# A minibinder for a Saprospiraceae C40 family peptidase

Target, the C40 family peptidase: MDLLAPVQTSDGLKYLPFGSKLGNAEKTIIKNQSAERKMYEVSKILELVSKFENAPYLWGGKTILGMDCSGLMQLIHKPFSIDLPRNASQQEMAGDLITFGSHRAGDVAFFANENNKVVHVGILSSTDSIWHASGCVRLDGFILEGILNRDTDLISHRLYSIRRFA

Starting binder: QSPYEQNIKIMLSIFEEFPEFMEFYIEELVEMLEDKAELEKLSKSTLRSILKALKEFNSKYGDYYQDVIDYIEYLLSQ

Predicted structure:
């Protein structure tokens, strides 16, 4: 992580290490740079997840390279210091709750069974598409009802909630 | 190719394209390499690529995985 960033001050542009003493105007500049950093991190997360396309499960293994849905979320967020818990239901309890319609690329969507138990998770590549591990890592449609499987045109997973971690 | 070899190649391609991510994923790769029966089935090309990644990691961070390197070099010498 790059901890040195440009900060506009009354004396012009300066490069300051993280944790430098700042005034209110400088705090506003740092906030905007943090938003730019988060947008960069989302684009990198999405590039990273696409590298796993068609990666199969290694079921029975002890490594998250086994590509189950929540393990994939852990893998792709790990380089960005977003340490997610192992299970999808635990992951769903973190981050900011996002209303459908306000979601964007990089948001993480959670899906429930008939008993409203969270059992699946994926990351949005756009407002209407989602990367998830279901048999393999695959890109499918995303609508209000849930994941729209591109091969069958059927809803494969029913939407429960959307969270924003980055 | 096997799912084992496919997943190893995916990780290696990530290291090639995003070398800065290697430190976060190298432990995952090494855990996969503990399955010696699967490791012995890998192509020599894949074994050489694993060696390259491990040696690059060691050159930057110290000799953390020398025993794995030694075993793969043994396999390549067969």
């Amino acid at each position: 992580m790059d901890l040195l960033a440009p900060v506009q001050t009354s004396d012009g542009l300066k490069y300051l290490p993280f944790g430098s003493k700042l005034g209110n105007a400088e705090k506003t500049i740092i906030k905007n740079q943090s938003a730019e950093r988060k947008m960069y991190e989302v684009s990198k997360i999405l590039e990273l997840v696409s590298k796993f396309e068609n990666a199969p499960y290694l079921w029975g293994g002890k490594t998250i390279l086994g590509m189950d849905c929540s393990g994939l979320m852990q893998l792709i967020h790990k380089p960005f210091s977003i340490d997610l818990p192992r299970n999808a239901s635990q992951q769903e309890m973190a981050g900011d709750l996002i209303t459908f319609g306000s979601h964007r690329a990089g948001d993480v969507a959670f899906f429930a069974n008939e008993n409203n138990k969270v059992v699946h998770v994926g990351i949005l590549s756009s407002t209407d598409s989602i990367w998830h591990a279901s048999g393999c890592v695959r890109l499918d449609g995303f609508i209000l009802e849930g994941i729209l499987n591109r091969d069958t045109d059927l809803i494969s997973h029913r939407l429960y909630s959307i969270r924003r971690f980055a | 190719q096997s799912p084992y070899e496919q997943n190893i190649k995916i990780m290696l391609s990530i290291f090639e394209e995003f070398p800065e991510f290697m430190e976060f994923y190298i432990e995952e790769l090494v855990e996969m390499l503990e399955d010696k029966a699967e490791l012995e089935k890998l192509s020599k090309s894949t074994l050489r690529s694993i060696l390259k990644a491990l040696k690059e990691f060691n050159s930057k961070y110290g000799d953390y995985y020398q025993d794995v390197i030694d075993y793969i070099e043994y396999l390549l010498s067969q």

All structures and binding outcomes here are computed predictions, untested by experiment.

## Helices 1 and 2 and the loop between them

Q: Binder F21 rests against target L48, P79 and F80, and binder E28 against target I64. Is the F21I/E28S variant predicted to bind more tightly than the starting binder?

A: No; predicted binding is weaker, and the parent sequence stays. The variant cannot be placed reliably on the target. Both side chains shrink, which may leave hydrophobic surface uncovered, but their effects cannot be separated.

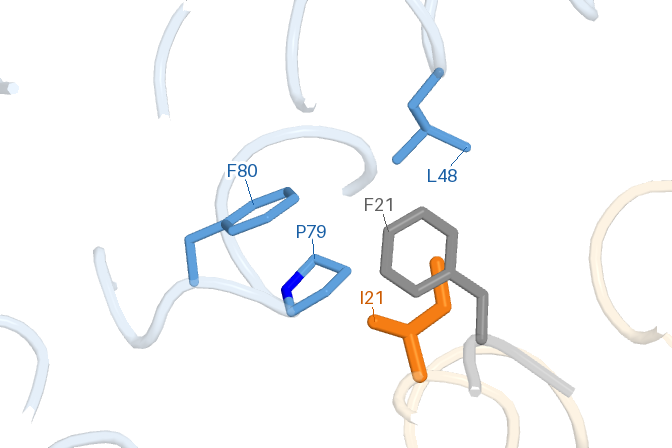
F21I beside target L48, P79 and F80, with the old side chain gray, the new one orange and target residues blue. In every panel, a dashed line is a polar contact in that particular model; only those that persist from model to model count as bonds in the text.

Q: Binder E17 forms a salt bridge with target K51 but lies near the like-charged target E47. Is the binder predicted to be worse after E17D?

A: No, it is predicted to bind better, and E17D enters the parent sequence. D17 keeps the bridge and packs against K51, so the shorter acid probably holds the lysine with less repulsion from E47. The binder also shifts, adding hydrogen bonds from its S13 to target K51 and its Y64 to the target E26 backbone.

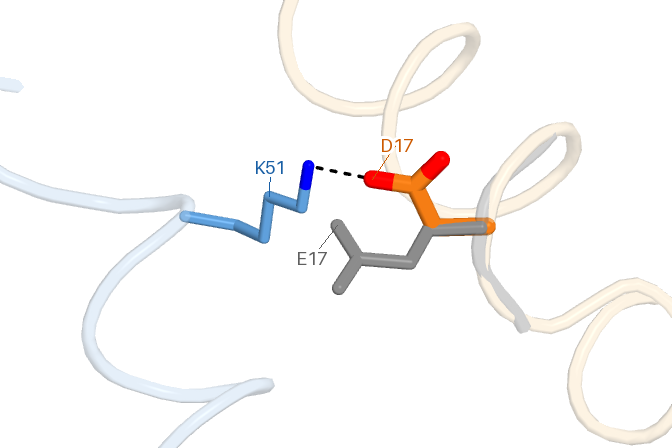
E17D and target K51, with the old binder overlaid on the new pose.

Q: Binder loop residue F18 touches target E47, L48 and K51. Binder F24 touches target S34 and P79, with a backbone hydrogen bond to K78. Is F18L/F24D a predicted gain or loss?

A: Seemingly a gain, and both mutations are carried forward. L18 keeps the same partners, while D24 retains P79 and forms a salt bridge with target K38. In the shifted pose, binder F21 also reaches K38, and binder Y64 leaves target E26. An acid plausibly suits this lysine-rich edge, though neither mutation is tried alone.

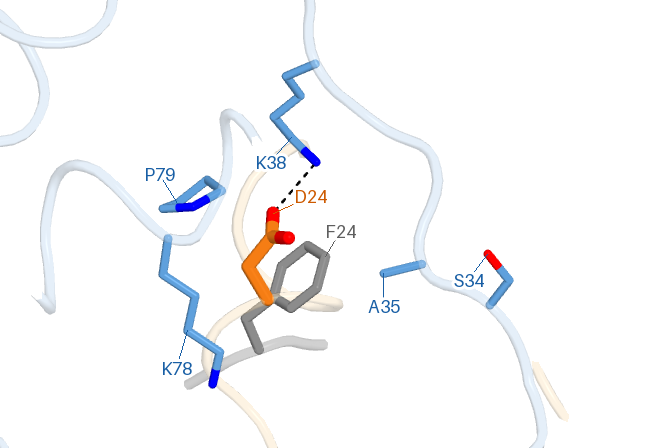
F24D among target S34, A35, K38, K78 and P79.

## The periphery and helix 2

Q: Binder Y4 in helix 1 and Y71 in helix 5 have no lasting target contacts. Does Y4Q/Y71F give better predicted affinity than the parent sequence?

A: No, predicted affinity is about equal, and neither is kept. Q4 only grazes target K62, and F71 still has no steady partner. Both positions probably lie too far out to matter much.

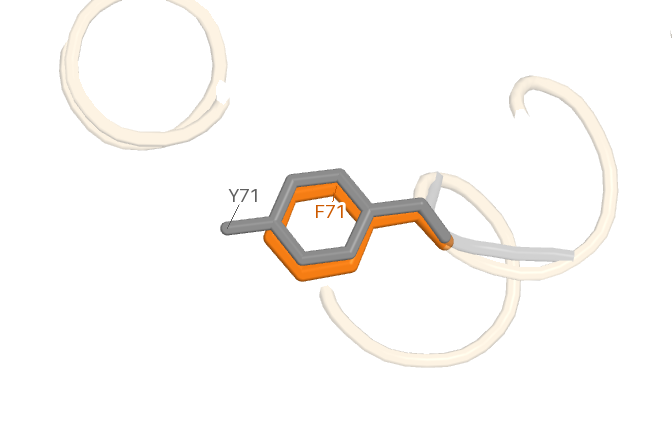
Y71F, with the old binder overlaid on the new pose and no target residue near enough to draw.

Q: Binder F21 now contacts target K38, L48, P79 and F80, and binder loop residue Y65 touches target I30. Is F21M/Y65Q predicted to bind more tightly than the parent sequence?

A: No; modelled binding is weaker, so the pair is dropped. The binder moves, M21 holds only P79 and F80, and Q65 loses I30. Flexible methionine may fill the hydrophobic patch less well than a flat ring, but the change at 65 could also be responsible.

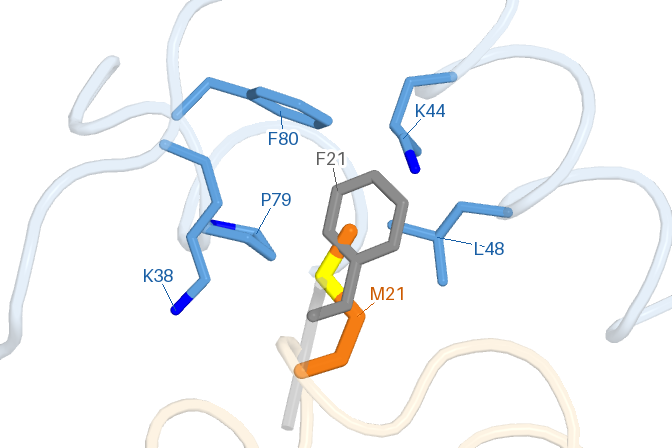
F21M with target K38, K44, L48, P79 and F80.

Q: Neither binder Y4 nor helix 5 residue D70 touches the target consistently. Is the binder predicted to be worse after Y4R/D70E?

A: No, it is predicted to bind about the same, and the parent sequence stands. Neither new side chain finds a steady partner, which likely explains why even an added positive charge has little effect.

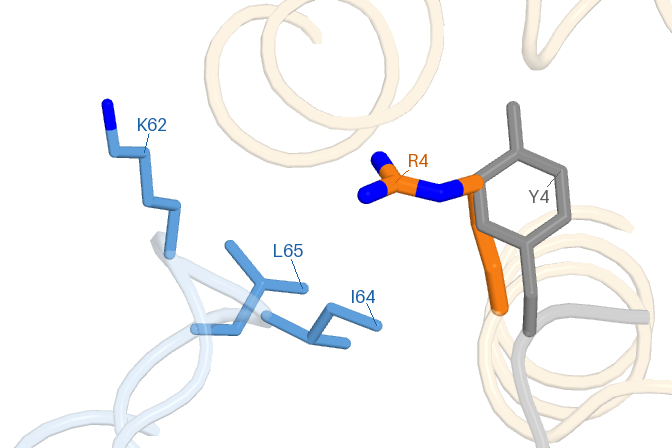
Y4R near target K62, I64 and L65.

Q: Binder M32 in helix 2 lies against target L65, while binder D67 in helix 5 has no steady contact. Is M32I/D67K a predicted gain or loss?

A: Seemingly a large loss, and it is discarded. I32 still touches L65, and K67 has no partner. However, the pose shifts and breaks the contacts of binder P3, S13 and E20 with target P56, K51 and K38, respectively. Beta-branched isoleucine may sit awkwardly in the helix, or the charge reversal may be unfavorable beside a lysine-rich surface.

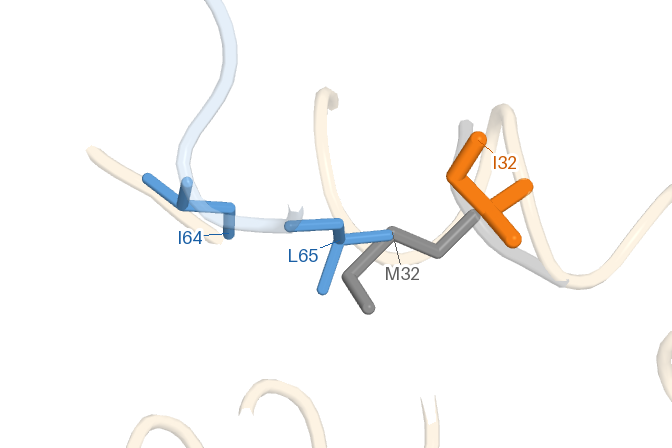
M32I beside target I64 and L65.

## The aromatic residues near target I30

Q: Binder Y4 has no steady partner, while binder loop residue Y64 touches target I30 and hydrogen-bonds to Q33. Does Y4E/Y64R give better predicted affinity than the parent sequence?

A: No, predicted affinity is poorer, and neither is kept. E4 reaches target L58, but R64 loses both tyrosine contacts, and binder E20 slips off target K38. Since position 4 tolerates other substitutions, Y64R is the likelier cause.

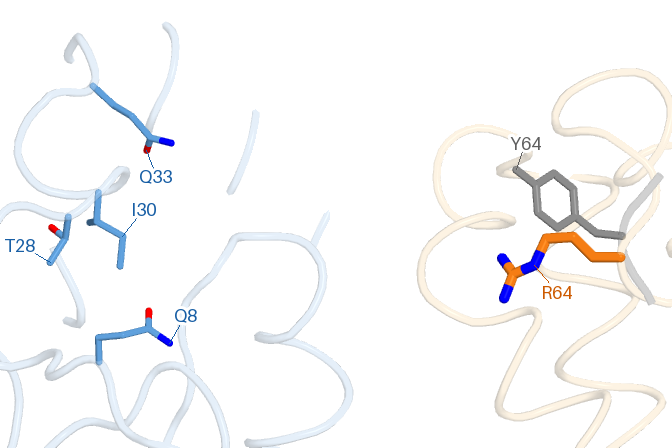
Y64R with target Q8, T28, I30 and Q33.

Q: Binder Y65 leans on target I30. Is the Y65F variant predicted to bind more tightly than the parent sequence?

A: No; computed binding is weaker, so tyrosine stays. F65 loses I30, and the shift takes binder E20 and F21 away from target K38. Only a hydroxyl is removed, and no hydrogen bond to the target explains its value. The result does suggest that Y65Q contributes to the earlier F21M/Y65Q loss.

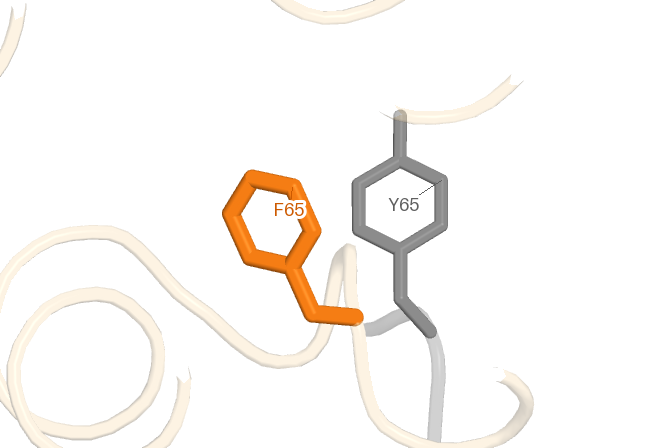
Y65F, with the old binder overlaid on the new pose and no target residue within drawing range.

Q: Binder F57 in helix 4 also touches target I30. Is the binder predicted to be worse after F57L?

A: No, it is predicted to bind about the same, and F57L is not adopted. Both L57 and binder Y64 lose touch with I30, while the backbone of binder D24 gains a hydrogen bond to target K78. Packing on I30 thus seems dispensable, or its loss is offset.

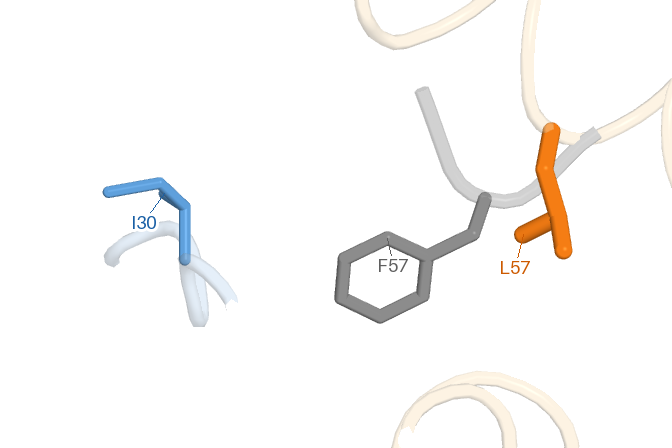
F57L beside target I30.

## The hydrophobic face of helices 1 and 2

Q: Binder F21 spans target K38, L48, P79 and F80, and binder D70 has no steady contact. Is F21M/D70P a predicted gain or loss?

A: Seemingly a large loss, leaving the parent sequence unchanged. M21 again misses L48, and the shift breaks the hydrogen bond from binder S13 to target K51. P70 has no target partner, but proline lacks a backbone NH and may disrupt helix 5, adding to any cost at 21.

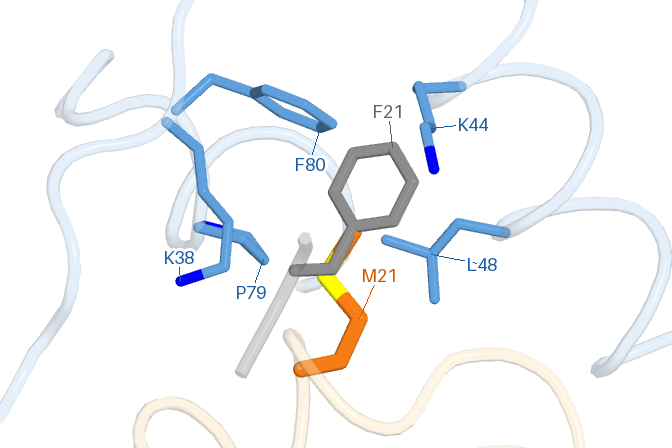
F21M among target K38, K44, L48, P79 and F80.

Q: Binder L18 contacts target E47, L48 and K51, and binder M32 contacts target L65. Does L18F/M32L give better predicted affinity than the parent sequence?

A: No, predicted affinity is far poorer, and the pair is set aside. Both residues keep their partners, so the contacts do little to explain the drop. The pose shifts, perhaps because the restored ring at 18 crowds its neighbors.

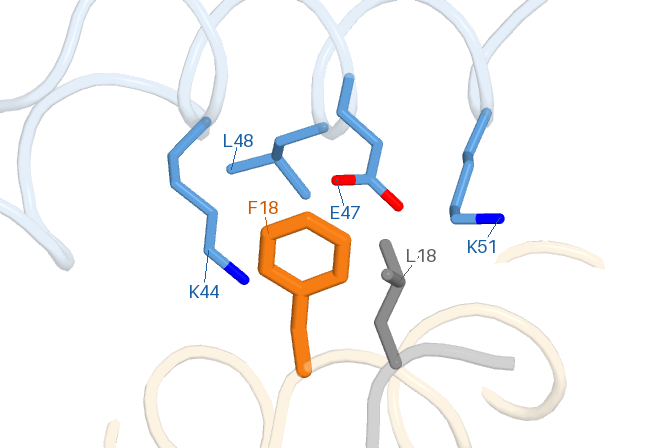
L18F with target K44, E47, L48 and K51.

Q: Binder N7 in helix 1 touches target P56 and I64, and binder M32 touches target L65. Is N7M/M32L predicted to bind more tightly than the parent sequence?

A: Yes, it is predicted to bind more tightly, and both mutations join the parent sequence. M7 packs against target I64 and M67, while L32 keeps L65, which binder E31 now reaches too. Methionine probably suits this nonpolar patch better than asparagine, though it is not tried alone. M32L appears in both a loss and a gain, pointing toward L18F as the previous variant's problem.

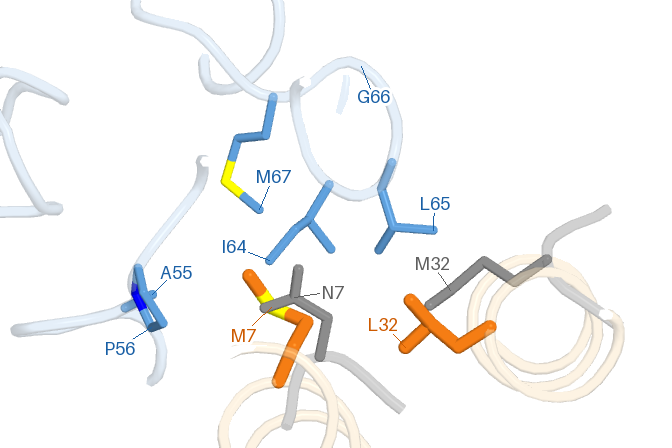
N7M and M32L with target A55, P56, I64, L65, G66 and M67.

## Polar side chains along helices 2 and 5

Q: Binder E34 touches target G19, and binder D67 now touches the target's F18. Is the binder predicted to be worse after E34M/D67H?

A: Yes, it is predicted to bind worse, and neither is kept. M34 stays on G19, while H67 moves to target P6. The shifted binder gains salt bridges from its E23 and E31 to target K38 and K27, so the contacts leave the loss unexplained. Removing two acids may weaken its overall attraction to this basic surface.

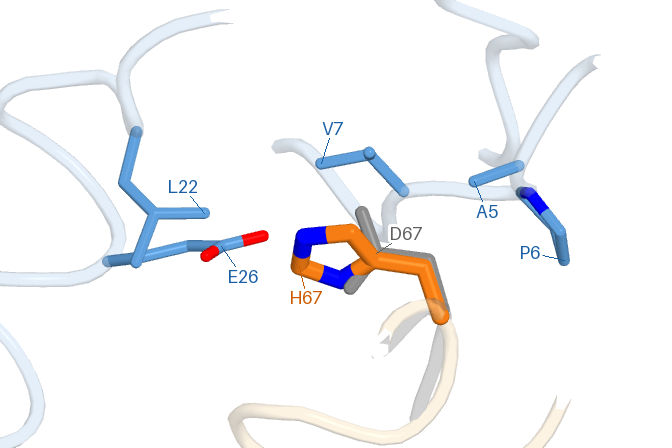
D67H with target A5, P6, V7, L22 and E26, the old binder overlaid on the new pose.

Q: Binder E20 packs against target K38, hydrogen-bonds to it through the backbone, and forms a salt bridge with K44. Binder Y25 covers target L48, L75 and P79 and hydrogen-bonds to the L75 backbone. Is E20D/Y25R a predicted gain or loss?

A: Seemingly a large loss, and it is discarded. The binder takes a different pose, with D20 lacking steady contacts and R25 just brushing target L65 and L75. Aspartate may be too short to reach K44, and charged arginine is probably a poor substitute for a ring among nonpolar residues.

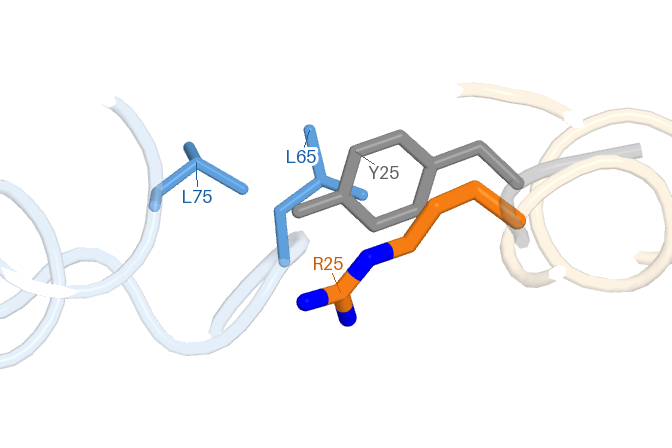
Y25R and target L65 and L75, with the old binder overlaid on the new pose.

## What the target favors

The best design carries N7M/E17D/F18L/F24D/M32L. It is predicted to bind far better than the starting binder, with a confidently modelled interface.

Final binder: QSPYEQMIKIMLSIFEDLPEFMEDYIEELVELLEDKAELEKLSKSTLRSILKALKEFNSKYGDYYQDVIDYIEYLLSQ

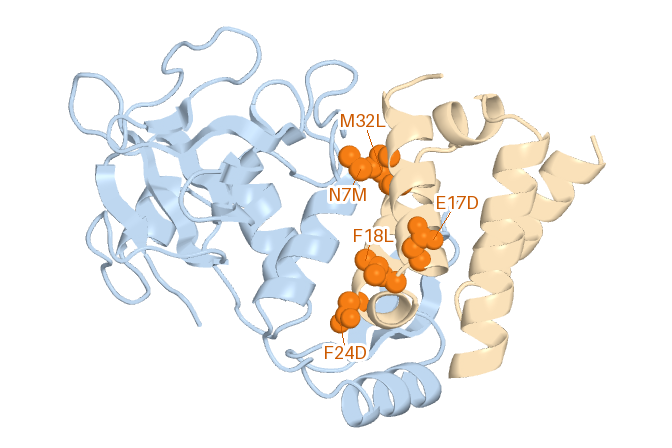
The final complex, with the target pale blue, the binder pale orange and side chains that differ from the start as orange spheres.

The predictions favor a hydrophobic center on binder helices 1 and 2. Aromatic F21 and Y25 together cover target L48, L75, P79 and F80, while binder I10, M11 and I14 meet target F52. Binder M7 and L32 extend this face over target I64, L65 and M67, and leucine appears preferable to phenylalanine at binder position 18.

Around that center, they favor acids that reach the target's lysines: binder D17 to K51, E20 to K44, D24 to K38 and E28 to K78. Binder Y65 is worth keeping, as is probably Y64, whereas positions 4, 57 and 71 seem tolerant.

The predictions argue against replacing the rings at binder positions 21 and 25, putting proline in helix 5, or removing acids at 28, 34 and 67. Because these warnings come from paired mutations, each one remains an inference.